The target is a putative ATP-dependent zinc protease from Arcobacter, or possibly one domain of it.

Target sequence: MKIIFCLFLVFNLYAKDIIGSIDKLDFPAFNLENVESRIDTGATNSSLHCTNIEKIDDKFVKCNILGKESFTNKISKIKEVKSSNGISQKRYFIKTQIIILGKTYVSELSLNDRRNMTYAFLLGRDILSQDFIVDVSKKDLSFNLKESIKN

Starting minibinder sequence: SDQEDLERAARLVERAIRAGRRAIEEGAVDPEEMERMVQQLQENFAEHQALVDAGDPSLQDLTDVAVNIVYTAAERIIRTAERGREALRLAQ

Structure prediction before any mutation:
């Protein structure tokens, strides 16, 4: 009896959460809910679509998320990325809160202006690798959990 | 540094509060809505200051997010006040 109880406890401590292929995620620091998100196992870094990306000073970057009022964020890092034509582009990274399956994560994500993207947020391996197993047959698991708690 | 970020945030917060209160006095904004925004900004700043004052390395990620919340909230007040005053001028 006690051994079986200990096995259940240990299993629960190490179980990864299951996330689907797409979801609707919340960004509480931006007061944004249900952001259309792709679970992108092909992406090293997580990425948030925003427009009018402007460095304000040596420490802060500003952009408009989902066509809303601008948000100002401390730059966590800058990564220079060369395109295939040799042109360097700066990619700003910020830290923000993201709610995934009822848990709040503080995660570093890049800011990209990709107006043709279907999903505003790409959840990459930088977040996925530690805590998640991806089940491509599922969708909206985080959103559905959130909605079930409201009811 | 965190202290430098806090000092910059404090100056921005002071500007935002002054802009919001002037907009209320001039009738340029909904006073109840603007007062709510100012109170929220003050609460956000108090949280940021508490995190910086604690100096706890395990809370660094939260400290980094807190400064972002303060800057965004302060700039929203300033923009709302400016938009309201512009609308009032155009109505003359």
């Amino acid at each position: 009896m006690k051994i079986i109880f200990c096995l259940f406890l240990v299993f629960n401590l190490y179980a990864k959460d299951i996330i689907g292929s797409i979801d609707k995620l919340d960004f509480p620091a931006f007061n944004l809910e249900n952001v259309e998100s792709r679970i992108d196992t092909g992406a090293t870094n997580s990425s948030l679509h925003c427009t009018n990306i402007e460095k304000i000073d040596d420490k802060f970057v500003k952009c408009n998320i989902l066509g809303k009022e601008s948000f100002t964020n401390k730059i966590s890092k800058i990564k220079e990325v060369k395109s295939s034509n040799g042109i360097s582009q700066k990619r700003y990274f910020i830290k923000t809160q993201i709610i995934i399956l009822g848990k709040t994560y503080v995660s570093e994500l890049s800011l990209n202006d990709r107006r043709n993207m279907t999903y505003a947020f790409l959840l990459g391996r930088d977040i996925l690798s530690q805590d998640f197993i991806v089940d491509v047959s599922k969708k909206d698991l985080s959103f559905n959990l959130k909605e079930s708690i409201k009811n | 540094s965190d202290q430098e970020d806090l000092e910059r945030a404090a100056r921005l917060v002071e500007r935002a509060i002054r802009a919001g209160r002037r907009a209320i006095e001039e009738g340029a904004v909904d006073p109840e809505e603007m007062e709510r925004m100012v109170q929220q900004l003050q609460e956000n700043f108090a949280e940021h200051q508490a995190l910086v004052d604690a100096g706890d390395p395990s809370l660094q990620d939260l400290t980094d997010v807190a400064v972002n919340i303060v800057y965004t909230a302060a700039e929203r007040i300033i923009r709302t006040a400016e938009r309201g005053r512009e609308a009032l001028r155009l109505a003359q």

All structures and binding outcomes here are computed predictions, and none is an experimental measurement.

The first design makes R8Y/I69E in the starting binder, which serves as the template until something surpasses it. Arg8, in the binder's first helix, forms salt bridges with target Asp57 and Asp58 and lies against the like-charged Lys59. Ile69, in the third helix, rests on target Ala29. Predicted binding is reduced. Tyr8 only grazes target Phe60, and Glu69 finds no lasting partner. Losing the salt bridges or placing a charge near nonpolar Ala29 could each be responsible, and neither substitution is kept.

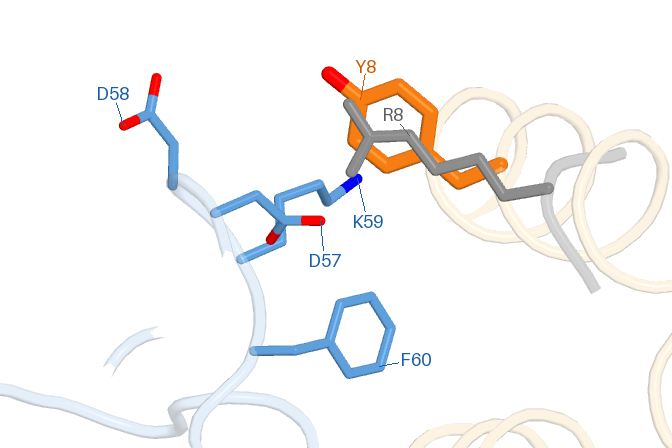
R8Y with target Asp57, Asp58, Lys59 and Phe60, showing the old side chain in gray, the new one in orange and target residues in blue. The close-ups each come from a single predicted structure, whose polar contacts are dashed; a bond that most other predictions lack is treated as absent in the text.

D5N removes the charge from Asp5, a first-helix residue that pairs with target Lys59 and Lys74. Predicted binding is essentially unchanged, so the template stands. Asn5 merely brushes those lysines and Phe60, while binder Arg8 and Val65 pick up packing contacts. The salt bridges may contribute little, or the new packing may offset their loss.

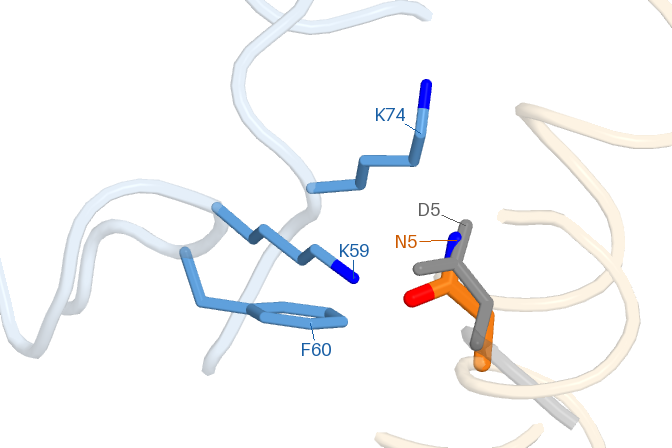
D5N beside target Lys59, Phe60 and Lys74.

Toward the far end of the third helix, R79Q replaces an arginine that makes a salt bridge with target Glu69 and a hydrogen bond to Ser70. Predicted binding stays about the same, and Arg79 remains. Gln79 has no persistent contact, though binder Arg76 gains a hydrogen bond to the Ser70 backbone. Arg76 also pairs with target Glu69, which may make a second arginine dispensable.

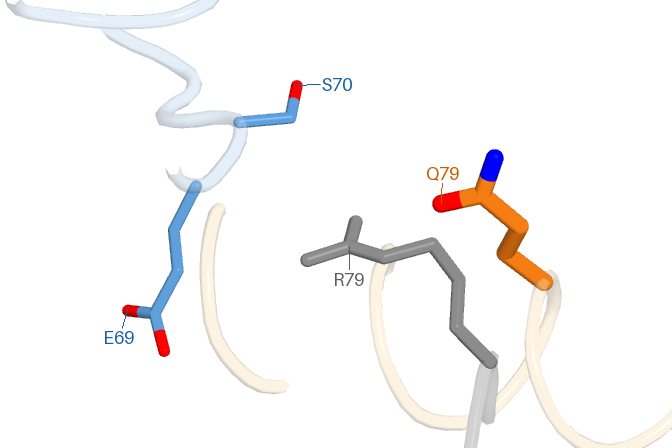
R79Q with target Glu69 and Ser70.

N68Q lengthens a side chain in the middle of the third helix, where Asn68 hydrogen-bonds to target Asn73 and to the backbone of Lys74 and Lys95. There is no appreciable change in predicted binding, and the template keeps Asn68. Gln68 gives up the backbone bonds but bonds to target Asn73 and Thr96 and leans on Phe30. The longer amide apparently trades one set of partners for a comparable one.

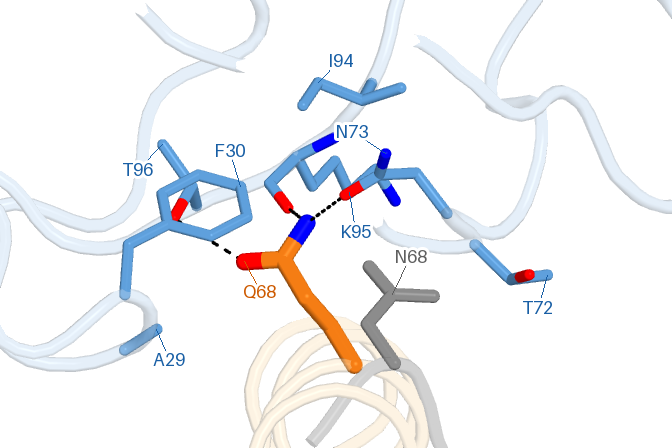
N68Q among target Ala29, Phe30, Thr72, Asn73, Ile94, Lys95 and Thr96.

N68Y puts an aromatic ring in place of the same asparagine and its bonds to the target's Asn73 and backbone. This is predicted to impair binding severely, and the design is set aside. The complex cannot be modelled with confidence, so no new contacts can be trusted. A site that accepts either amide probably lacks room for a rigid ring, which would also leave polar partners unsatisfied.

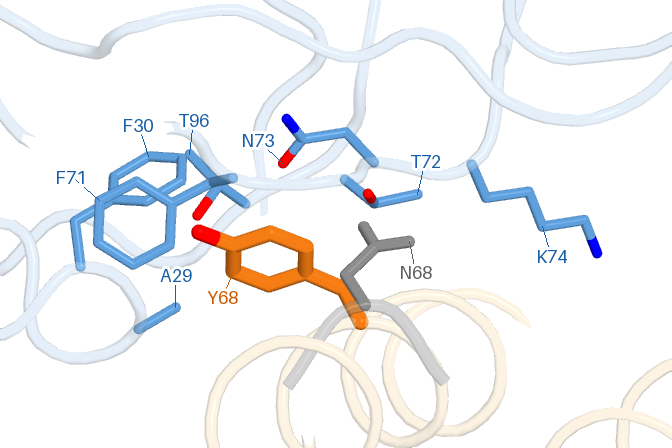
N68Y with target Ala29, Phe30, Phe71, Thr72, Asn73, Lys74 and Thr96.

A73K changes a third-helix alanine that has no regular contact with the target. Predicted binding is improved, and this design becomes the template. Lys73 makes no stable contact either. Elsewhere, binder Arg8 settles against target Phe60 and binder Asp61 and Val65 against Lys95, while other contacts lapse, including the bond from binder Asn68 to target Asn73. These shifts do not clearly explain the gain.

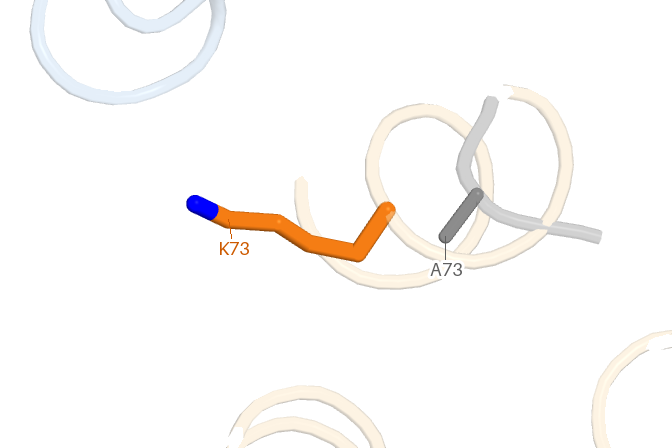
A73K, with no target residue near enough to be drawn.

I69T/R76S shrinks two third-helix side chains. Ile69 sits on target Ala29, and in this template Arg76 bonds to the target's Phe30 backbone and pairs with its Glu69. Together they are predicted to improve binding, and both enter the template. Thr69 only skims Ala29 and Ser76 hardly reaches target Phe71, but binder Lys73 now hydrogen-bonds to the backbone of target Pro28. Smaller neighbors may let the lysine approach, although neither substitution can be credited alone.

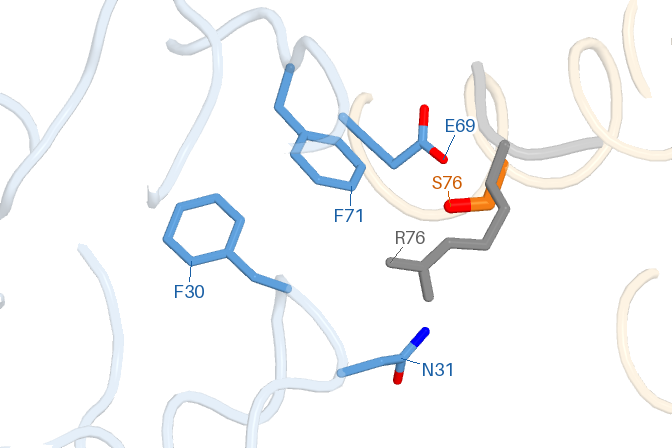
R76S with target Phe30, Asn31, Glu69 and Phe71.

Y71L replaces the binder tyrosine that lies across target Phe60 and Thr72. Predicted binding improves, and Leu71 is carried forward. The leucine keeps the Phe60 contact and lets go of Thr72. Meanwhile, the backbone of binder Ser1 bonds to target Lys59, and binder Lys73 comes to rest on Ala29. Removing the bulky ring may allow the binder to seat more comfortably.

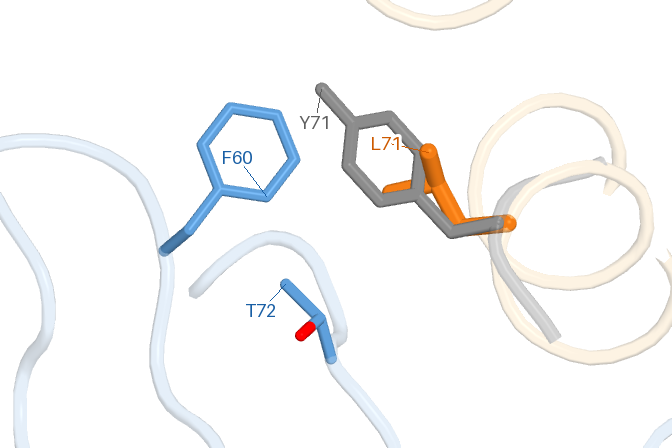
Y71L next to target Phe60 and Thr72.

D64S/R83N neutralizes a charge toward each end of the third helix. Asp64 forms salt bridges with target Lys74 and Lys95, and Arg83 forms one with target Glu69. The result is reduced predicted binding, so both original residues stay. Ser64 still touches Lys95 but cannot pair with its charge, and Asn83 has no consistent contact. Lost charge complementarity is the likely cause, though the cost cannot be divided between the two positions.

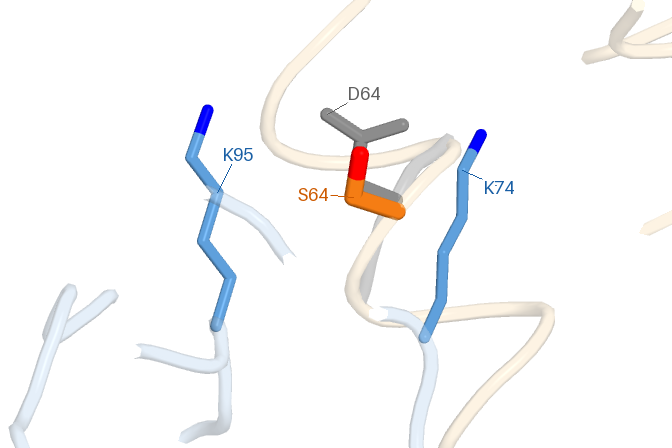
D64S with target Lys74 and Lys95.

In L71E/S76G, the binder exchanges the leucine resting on target Phe60 and a serine that lightly touches target Asn31 and Phe71. Predicted binding is greatly reduced, and the template is retained. Glu71 leaves Phe60 and just brushes target Thr72, Gly76 makes no lasting contact, and binder Glu75 slips off Phe71. A carboxylate may be poorly suited beside the Phe60 ring, and glycine tends to destabilize helices. Either or both could account for the drop.

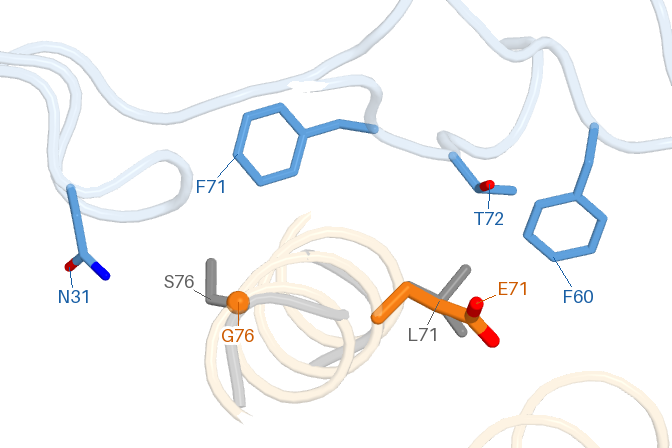
L71E/S76G with target Asn31, Phe60, Phe71 and Thr72.

T72P introduces proline into the third helix, where binder Thr72 hydrogen-bonds to the backbone of target Ala29 and nestles against Phe30 and Phe71. The substitution is predicted to improve binding and joins the template. Pro72 loses the hydrogen bond but keeps both aromatic contacts, and binder Asp2 gains a salt bridge with target Lys74. Proline usually disrupts a helix because it has no backbone NH to donate. Here its compact, nonpolar ring may suit the phenylalanines well enough to outweigh that cost.

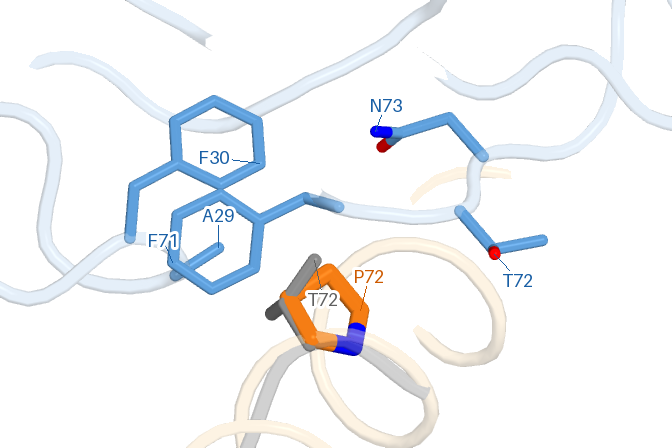
T72P among target Ala29, Phe30, Phe71, Thr72 and Asn73.

K73M swaps lysine for an uncharged side chain of similar length. By now, binder Lys73 lies along target Ala29 and hydrogen-bonds to Asn31 and the Pro28 backbone. Predicted binding is reduced, so the lysine stays. Met73 scarcely touches Ala29, and although some packing appears elsewhere, binder Asp64 loses its salt bridge with target Lys95. Methionine, like the original alanine, has no side-chain hydrogen-bond donor, which suggests that the lysine's amino group matters in this template.

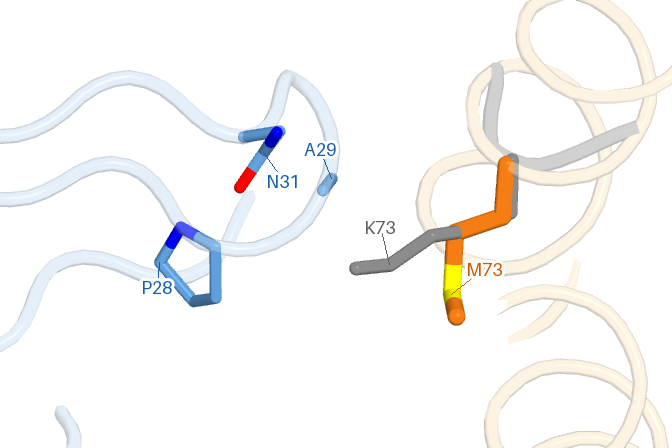
K73M with target Pro28, Ala29 and Asn31.

L71N places a small polar amide where binder Leu71 meets target Phe60. Predicted binding holds roughly level, and the template is unaltered. Asn71 makes only glancing contact with target Phe60 and Thr72, while binder Val67 moves onto Phe60 and may compensate. A hydrophobic residue thus seems optional here, and the earlier drop with L71E/S76G is unlikely to reflect lost leucine packing alone.

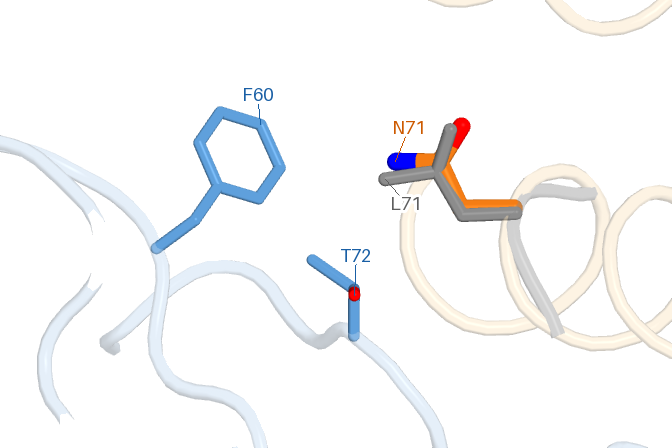
L71N beside target Phe60 and Thr72.

L71I replaces the same Phe60-facing leucine with its beta-branched isomer. Predicted binding is effectively unchanged, and Leu71 stays. Ile71 presses against both target Phe60 and Thr72, while binder Asp61 loses its packing against Lys95. Since leucine, isoleucine and asparagine fare alike and tyrosine fared less well, modest size may matter more than exact shape.

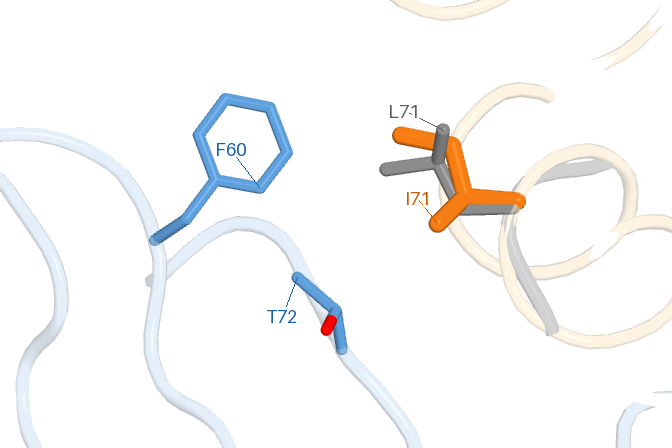
L71I against target Phe60 and Thr72.

R79L makes binder position 79 nonpolar. Arg79 lies against target Glu69, pairs with its charge and bonds to the Ser70 backbone. The design leaves predicted binding about where it was and is not adopted. Leu79 keeps only the packing against Glu69, which binder Arg83 now also leans on. As with R79Q, another arginine nearby may cover for the missing charge.

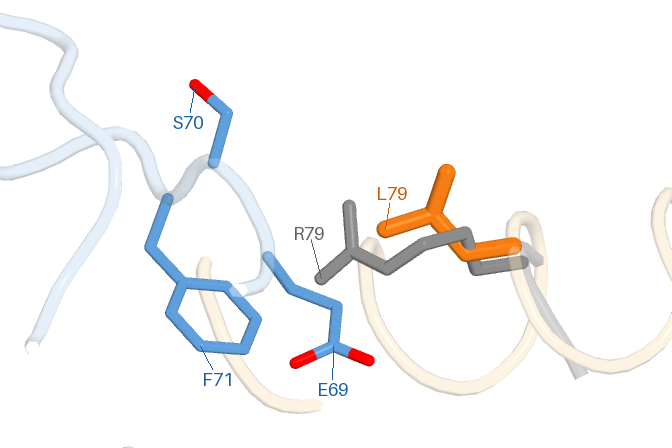
R79L with target Glu69, Ser70 and Phe71.

The best design overall carries I69T/Y71L/T72P/A73K/R76S. Its predicted binding is greatly improved over the starting binder, and its interface is modelled with confidence.

Final minibinder sequence: SDQEDLERAARLVERAIRAGRRAIEEGAVDPEEMERMVQQLQENFAEHQALVDAGDPSLQDLTDVAVNTVLPKAESIIRTAERGREALRLAQ

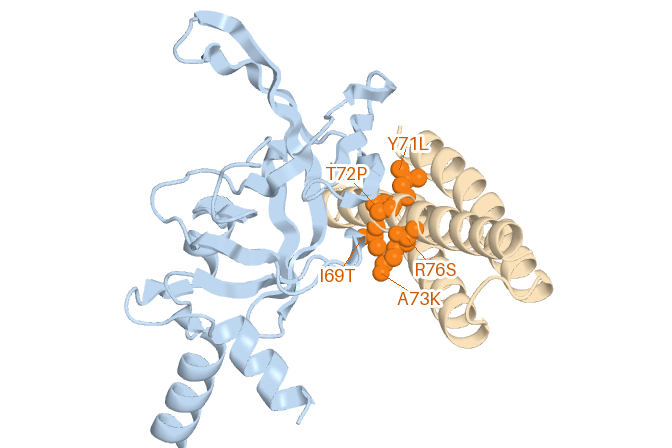
The final complex, with the target in pale blue, the binder in pale orange and the side chains that differ from the start as orange spheres.

Against this target, the predictions favor an interface carried mainly by the binder's third helix, with compact side chains at its center. Binder position 68 suits an amide that can hydrogen-bond around target Asn73, Lys74 and Lys95, and tyrosine there is strongly disfavored. Position 71 prefers a modest, uncharged residue beside target Phe60, position 72 favors proline against Phe30 and Phe71, and position 73 favors lysine reaching toward Pro28 and Asn31. Threonine at 69 and serine at 76 are favored as a pair. Binder Val65 and Val67 add packing, and Glu75 bonds to target Thr72, though none of these three was varied.

Around that center, the predictions favor complementary charges: binder Asp61 and Asp64 facing the target's lysines, Arg8 near target Asp57, and an arginine within reach of target Glu69. Binder Asp5 and Arg79 can each lose their charge with little predicted effect. Besides N68Y, the changes to avoid are K73M and the combinations R8Y/I69E, D64S/R83N and especially L71E/S76G, bearing in mind that the cost of each pair cannot be assigned to one member.